The target was an SCO family protein from Leeia.

Target sequence: MWRWLWMVVLLLGLQGCKQPEPFVATDITGSAIGGDFSLVDFNGKARKLADFKGKLVVLFFGYTHCPDVCPVTLGELANVRKRMGEDFRDVQVLFVSADPARDTAAVLRQYVTYFSPDFLGLRAEGAALAQFKANYKLVGEAQKPDANGNYAVDHSAASFVLDRQGRARLMVPLGHGTENWAHDLRLLLAE

Starting minibinder sequence: SNREEYERIIRELLEMINQLLYRVFVLMEEGGEDPEIYEIVLSIIRIERVLEKMLMETMRRLQ

Predicted complex (target, then binder):
């Protein structure tokens, strides 16, 4: 009788040790990736990471002249917003420009809000942009302009998710998918 | 269909290559500025860009 009671206590303890559901995206918790930033939003307001404390932050590094990767990602995030409804109110999408020369505040506002009125565009130049790129392991280099002055910008297509305390948690590739985004974001929201 | 499975495999590969890239970033933090590690990072990024292009082409055809 006593041995059976001890086995029941052991089984109850094992149930209390169940692991949370894994993220689909790459878990980067505790990495050196991330940190504060000094950017300006499309309303001209200076922005730091602390401004978003209490919300999940989705950082996407792109540019408005990007023909396919950026609209795919932003369109997918807009669909995630619709799918999650009220759960998305604590999620802030930040589009950070890789091409500040062409991505003026007015251009960013028009581009980013086309996908969702809740999305925010950010920019910086010089040392502030360089520091942001270094902190988030980002590549962003303008290609040689063509005869008409048009150019592509080589940039990473990955997004980053920061938790409510501003810690980098996820590195998310292009094509993650609406269902996987909602899954991963809900896990972080529940923390 | 075969096209939907092709797209699913590409998306899965993108998740895996993203995880590999992160692990190489961790290796770079431990090993310093080793030029061979930097070459690995560049190679992974090239593969990622090809997979991204393949995914976007497949998505256009499905639309």
């Amino acid at each position: 009788m006593w041995r059976w009671l001890w086995m029941v206590v052991l089984l109850l303890g094992l149930q209390g040790c169940k692991q949370p559901e894994p993220f689909v995206a790459t878990d980067i918790t505790g990495s050196a990736i991330g940190g504060d930033f000094s950017l300006v939003d499309f309303n001209g307001k200076a922005r730091k990471l602390a401004d978003f404390k209490g919300k999940l932050v989705v950082l996407f590094f792109g540019y408005t002249h990007c023909p396919d990767v950026c609209p795919v990602t932003l369109g997918e995030l807009a669909n995630v917003r619709k799918r999650m409804g009220e759960d998305f109110r604590d999620v802030q999408v930040l589009f950070v420009s890789a091409d500040p020369a062409r991505d003026t505040a007015a251009v960013l506002r028009q581009y980013v809000t086309y996908f969702s009125p809740d999305f925010l565009g950010l920019r910086a130049e010089g040392a502030a942009l360089a520091q942001f790129k270094a902190n988030y392991k980002l590549v962003g280099e303008a290609q040689k302009p063509d005869a008409n002055g048009n150019y592509a910008v080589d940039h990473s297509a990955a997004s980053f998710v920061l938790d409510r305390q501003g810690r980098a948690r996820l590195m998310v590739p292009l094509g993650h998918g609406t269902e996987n985004w909602a899954h991963d974001l809900r896990l972080l929201l529940a923390e | 269909s075969n096209r939907e499975e092709y797209e699913r495999i590409i998306r899965e590969l993108l998740e895996m290559i993203n995880q590999l890239l992160y692990r190489v970033f961790v290796l770079m933090e431990e090993g310093g500025e080793d030029p061979e590690i930097y070459e690995i990072v560049l190679s992974i990024i090239r593969i990622e860009r090809v997979l991204e292009k393949m995914l976007m082409e497949t998505m256009r055809r499905l639309q």

All structures and effects on binding described here were predicted computationally, and none was measured.

The first mutant combined Glu12→Met with Asn18→Gln and was far less likely to bind, by the model, than its parent, the starting design. In the parent's first helix, Glu12 had no stable contact with the target, whereas Asn18 hydrogen-bonded to target Thr26 and the Met171 backbone and lay against Met171 and Pro173. The mutant could not be placed reliably. The longer glutamine may have overshot these partners, but the two mutations were not separated.

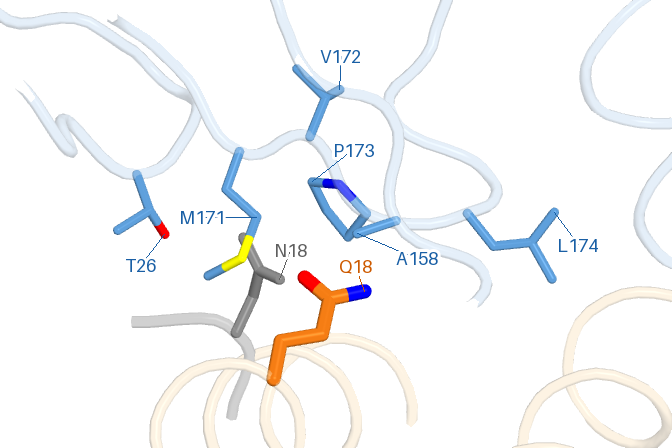
Binder Asn18→Gln near target Thr26, Met171 and Pro173, with the old side chain in gray, the new one in orange and target residues in blue. Here and below, any dashes link polar atoms that lie close in one sampled model; the discussion ignores those that don't recur across predictions.

Leu55→Tyr, in the second helix, left predicted affinity essentially unchanged and was not retained. The leucine had only grazed target Leu174 and Gly175, and the larger ring rested against both. Binder Arg11 gained a hydrogen bond to the backbone of target His176, while binder Glu29 exchanged its salt bridge with target Lys137 for contact with Ala32. These gains and losses may have offset each other.

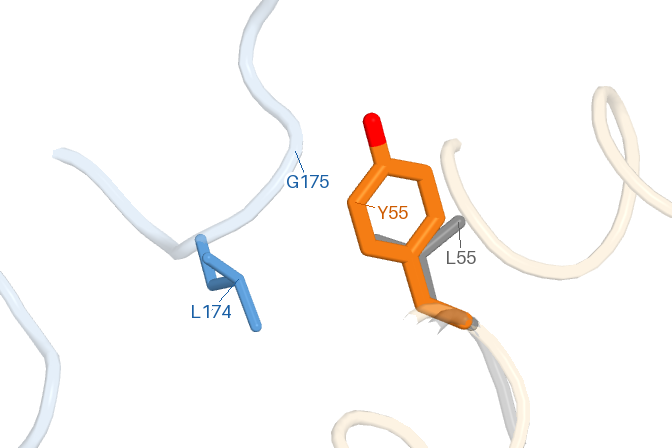
Binder Leu55→Tyr beside target Leu174 and Gly175.

With Asn18→Trp, the binder came out behind its parent in the prediction. The indole packed against target Ile28, Ile33 and Met171 but reproduced neither of the asparagine's hydrogen bonds. The binder also shifted, and its Glu15 left target Pro173 and His176 for Thr26. Added hydrophobic contact apparently did not compensate for displacing a compact polar anchor.

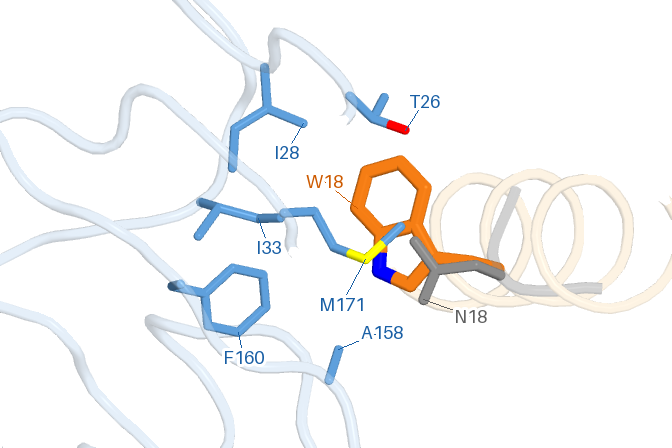
Binder Asn18→Trp near target Thr26, Ile28, Ile33 and Met171, with the old binder overlaid on the new pose.

Predicted affinity decreased sharply with Leu14→Ile. The leucine, in the first helix, had lightly touched target Pro173 and Leu174, and the isoleucine brushed only Pro173. The binder moved, bringing its Tyr38 against target Val139 and Glu141 but breaking the hydrogen bonds from binder Asn18 to target Thr26 and binder Glu15 to target His176. Branching next to the backbone may have disturbed how the helix sat against the target.

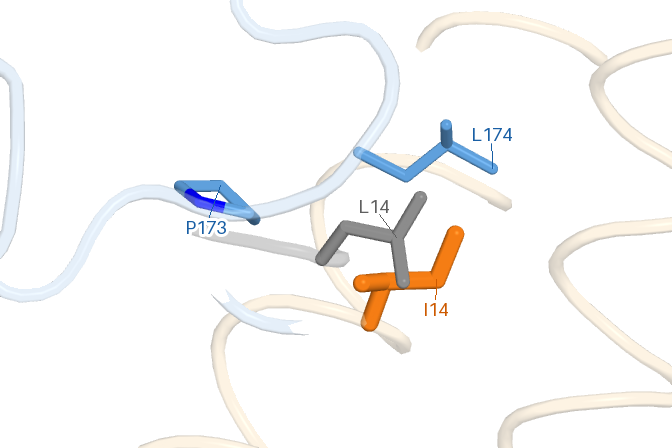
Binder Leu14→Ile beside target Pro173 and Leu174.

Pairing Asn18→Gln with Glu29→Ile was computed to be strongly unfavorable. No dependable pose emerged. Isoleucine could not have preserved the salt bridge from binder position 29 to target Lys137, and glutamine altered the reach of the amide that had bonded to target Thr26 and Met171. The recurrence of this outcome cast suspicion on Gln18, although it was never tested alone.

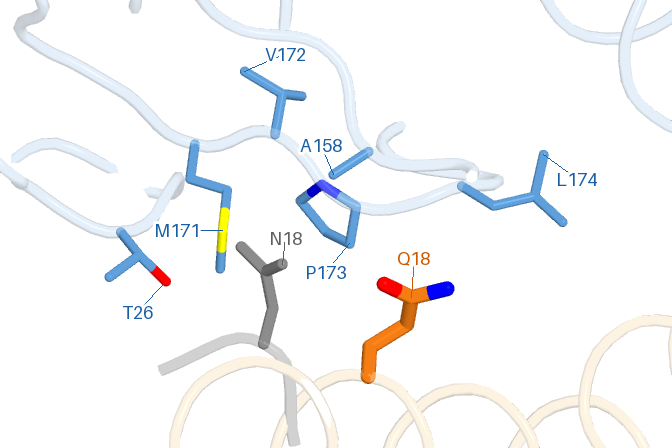
Binder Asn18→Gln near target Thr26, Met171, Val172 and Pro173.

A mutant carrying Tyr22→Lys and Phe25→Gln fell far behind the parent in the prediction. On the first helix, Tyr22 had covered target Thr26, Ile28, Ser31 and Ile33, and Phe25 had leaned on target Lys137. The model found no convincing arrangement for the mutant, plausibly because flexible polar side chains were poor substitutes for rings that shielded nonpolar surface.

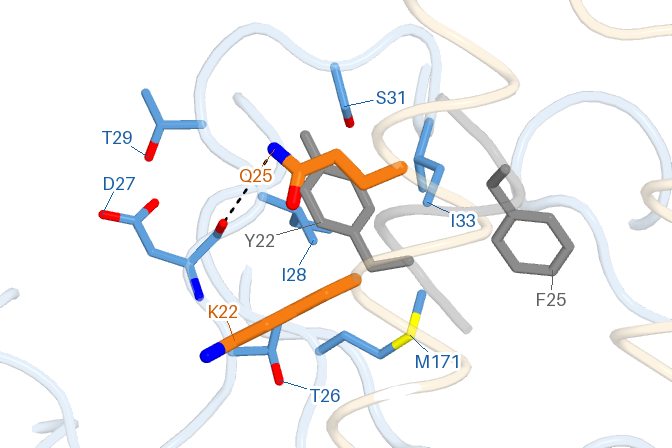
Binder Tyr22→Lys and Phe25→Gln near target Thr26, Ile28, Ser31, Ile33 and Met171.

Phe25→Gln alone made the binder much less likely to bind, by the model. The glutamine kept contact with target Lys137 and added a hydrogen bond to its backbone, while binder Met56 lost touch with target Leu174. The new bond seemed worth less than the ring's broad hydrophobic face. This mutation was sufficient for a large predicted loss, so the separate cost of Tyr22→Lys remained unknown.

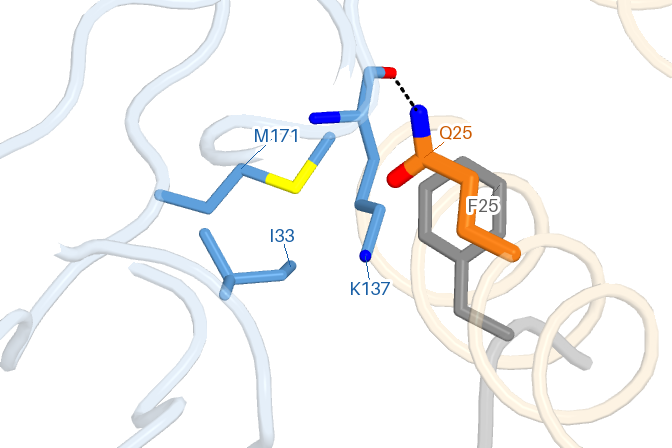
Binder Phe25→Gln near target Ile33, Lys137 and Met171.

The combination of Asn18→Ser and Arg49→Met produced a steep decrease in predicted affinity. Serine preserved the hydrogen bonds to target Thr26 and Met171, but neither it nor binder Leu21 packed against Met171 any longer, although binder Phe25 now did. In the second helix, Arg49 had lacked a persistent partner, and methionine only skimmed target Asp154 and His155. Hydrogen bonding at position 18 was therefore no guarantee, but either mutation could have caused the decrease.

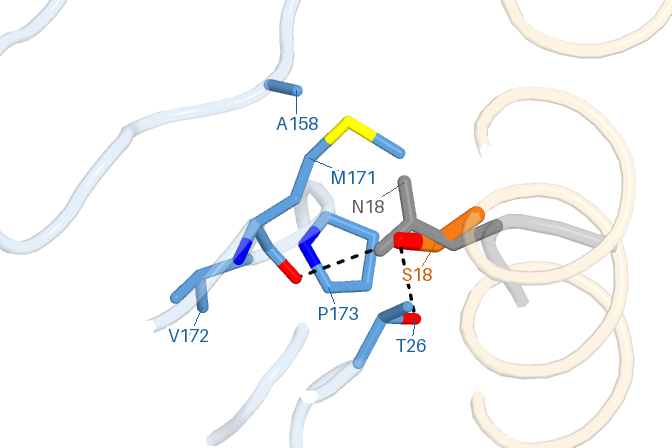
Binder Asn18→Ser near target Thr26, Met171 and Pro173.

Together, Leu14→Ile and Asn18→Thr were computed to be highly unfavorable. Ile14 stayed in marginal contact with target Pro173 and Leu174. Thr18 retained the packing on target Met171 and Pro173 but lacked the asparagine's hydrogen bonds, and binder Glu15 and Gln19 lost theirs to target His176 and Thr26, respectively. Since Leu14→Ile had been very costly alone, the threonine's share could not be assigned.

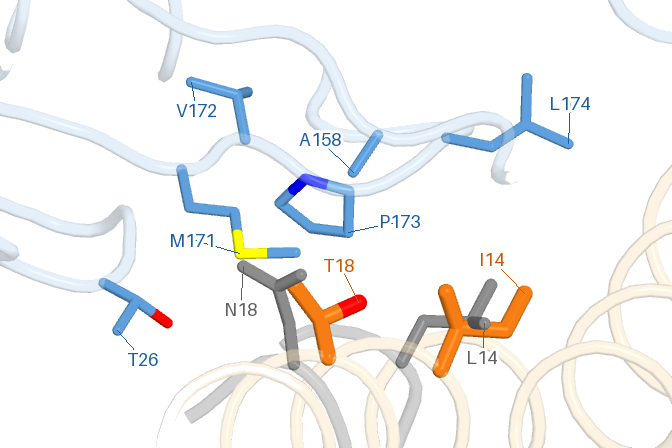
Binder Asn18→Thr and Leu14→Ile near target Thr26, Met171, Pro173 and Leu174.

The Tyr22→Trp mutant was less likely to bind than the parent, by the model. Tryptophan kept the tyrosine's contacts with target Thr26, Ile28, Ser31 and Ile33 and extended to Met171, while binder Ile45 reached target Val139. The contacts did not explain the decline, though the bulkier ring may have fitted less comfortably.

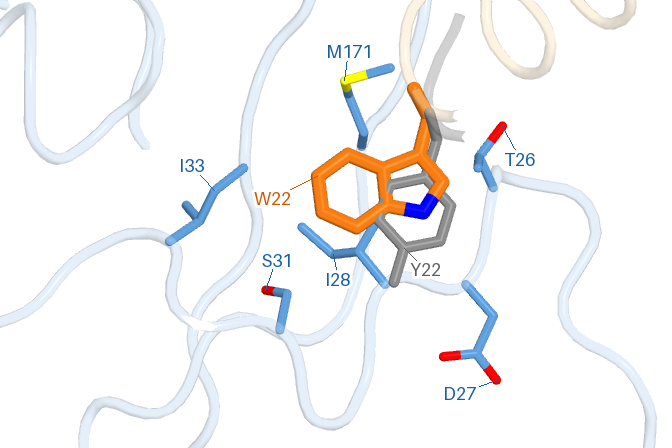
Binder Tyr22→Trp near target Thr26, Ile28, Ser31, Ile33 and Met171.

Leu55→Val came out a long way behind in the prediction. The shorter side chain gave up the leucine's slight contact with target Leu174 and Gly175, and neighboring binder Met56 also lost Leu174, although binder Ile45 gained target Val139. Given that tyrosine had been tolerated, position 55 may have needed sufficient reach, or been sensitive to valine's weaker preference for helices.

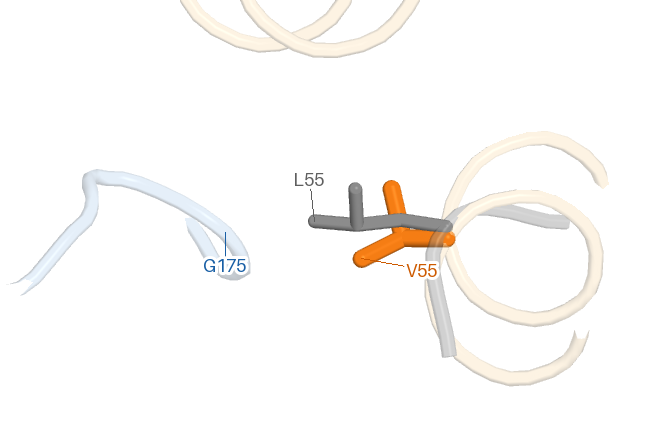
Binder Leu55→Val near target Gly175, with the old binder overlaid on the new pose.

Predicted affinity increased with Glu52→Gly, and this mutant became the parent. The glutamate, in the second helix, had pressed against target Leu174, whereas glycine merely grazed Val72 and Leu174. Binder Leu14 now packed on target Leu174, and binder Tyr22 and Phe25 both reached target Met171. Removing a charged side chain from beside a hydrophobic one probably allowed a closer fit. This evidently outweighed the hydrogen bonds lost from binder Glu15 to target His176 and binder Gln19 to target Thr26, along with Glu15's packing on Pro173.

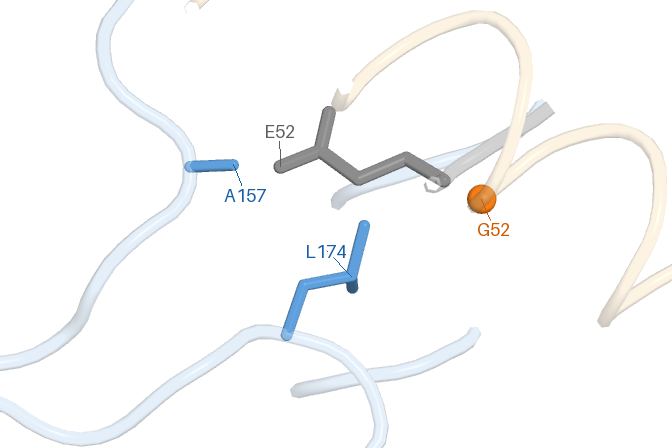
Binder Glu52→Gly near target Ala157 and Leu174.

On this background, Met56→Leu was computed to be roughly neutral and was not carried forward. Both side chains, near the end of the second helix, lay against target Asp68 and Val72, suggesting that either aliphatic shape could serve there.

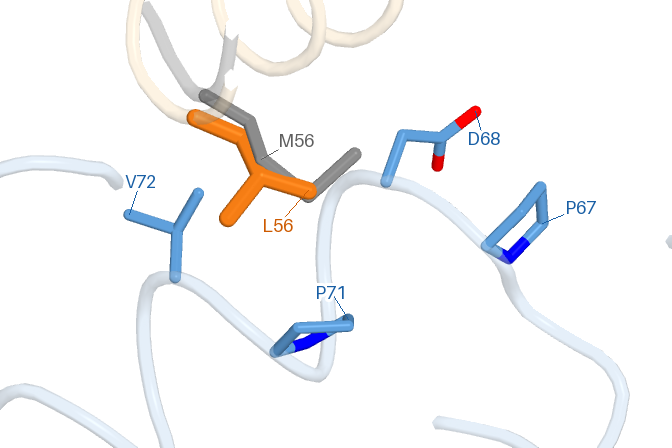
Binder Met56→Leu near target Pro67, Asp68, Pro71 and Val72.

Introducing Asn18→Asp with Gly52→Gln caused a large decrease in predicted affinity. The complex could no longer be modelled with confidence. Aspartate matched asparagine in size but lacked the amide hydrogens to donate to the backbone of target Met171, and glutamine refilled the space beside target Leu174. Either change could have been responsible.

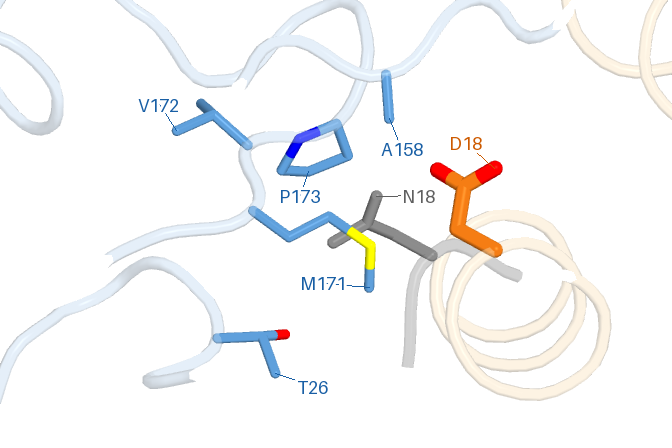
Binder Asn18→Asp near target Thr26, Met171 and Pro173.

The mutant bearing Glu15→Arg and Gly31→Arg came out ahead in the prediction and replaced the parent, keeping Gly52. In the parent, Glu15 had only glanced against target Val24 and Pro173, whereas Arg15 packed on Pro173, presumably through its long aliphatic stem. Position 31 had no lasting target contact before or after, although arginine could have stabilized the first helix relative to glycine. Neither mutation could be credited individually.

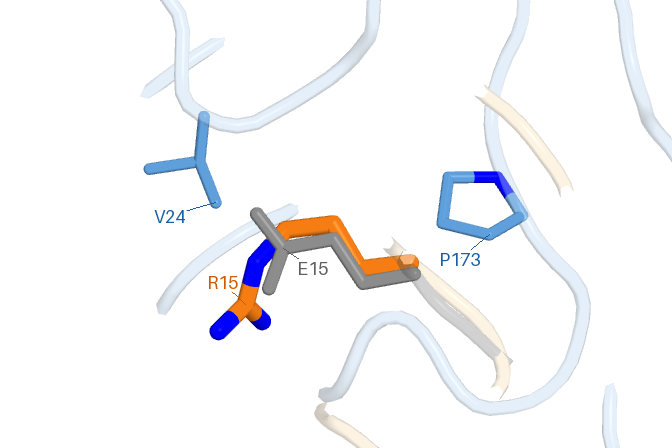
Binder Glu15→Arg beside target Val24 and Pro173.

Glu29→Asp with Arg49→Gln made no appreciable difference to predicted affinity, and the parent was kept. The shorter aspartate maintained the salt bridge to target Lys137 but no longer touched Ala32. Arg49 had skirted target Val69 and Ala152, and glutamine lay just as loosely near Val69, Val153, Asp154 and His155. The preserved charge pair and the peripheral role of position 49 may account for this tolerance.

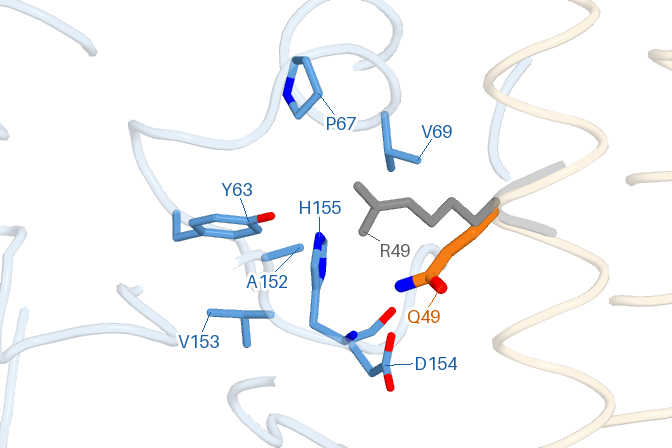
Binder Arg49→Gln near target Val69, Ala152, Val153, Asp154 and His155.

The best design overall carried Glu15→Arg, Gly31→Arg and Glu52→Gly. It had a confidently modelled interface and was far more likely to bind, by the model, than the starting design.

Final sequence: SNREEYERIIRELLRMINQLLYRVFVLMEERGEDPEIYEIVLSIIRIERVLGKMLMETMRRLQ

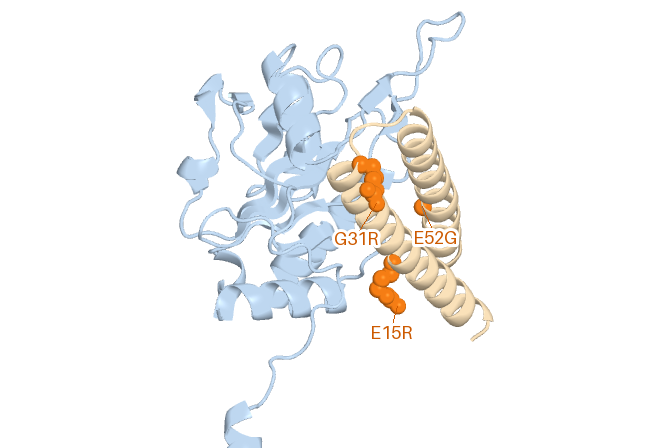
The final complex, with the target in pale blue, the binder in pale orange and side chains that differ from the start as orange spheres.

For this target, the predictions favored a first helix with asparagine at position 18, bonding to target Thr26 and the Met171 backbone amid hydrophobic packing. That packing came from binder Leu14 on target Leu174, binder Leu21 and Phe25 on target Met171, and binder Tyr22 across target Thr26, Ile28, Ser31 and Ile33. Arginine at binder position 15, against target Pro173, was favored together with arginine at 31. At position 29, either acidic residue could pair with target Lys137.

On the second helix, the predictions preferred glycine to glutamate at position 52, beside target Leu174, and accepted leucine or tyrosine at 55 and methionine or leucine at 56. Binder Tyr38, Leu42 and Ile45 covered target Val139, and salt bridges joined binder Arg46 to target Asp154 and binder Arg11 to target Glu76, although these binder positions were never varied. The changes to avoid, by the model, were isoleucine at 14, valine at 55, tryptophan at 18 or 22, and glutamine in place of the ring at 25. Every other replacement of Asn18 was also unfavorable, though each was tested only alongside a second mutation.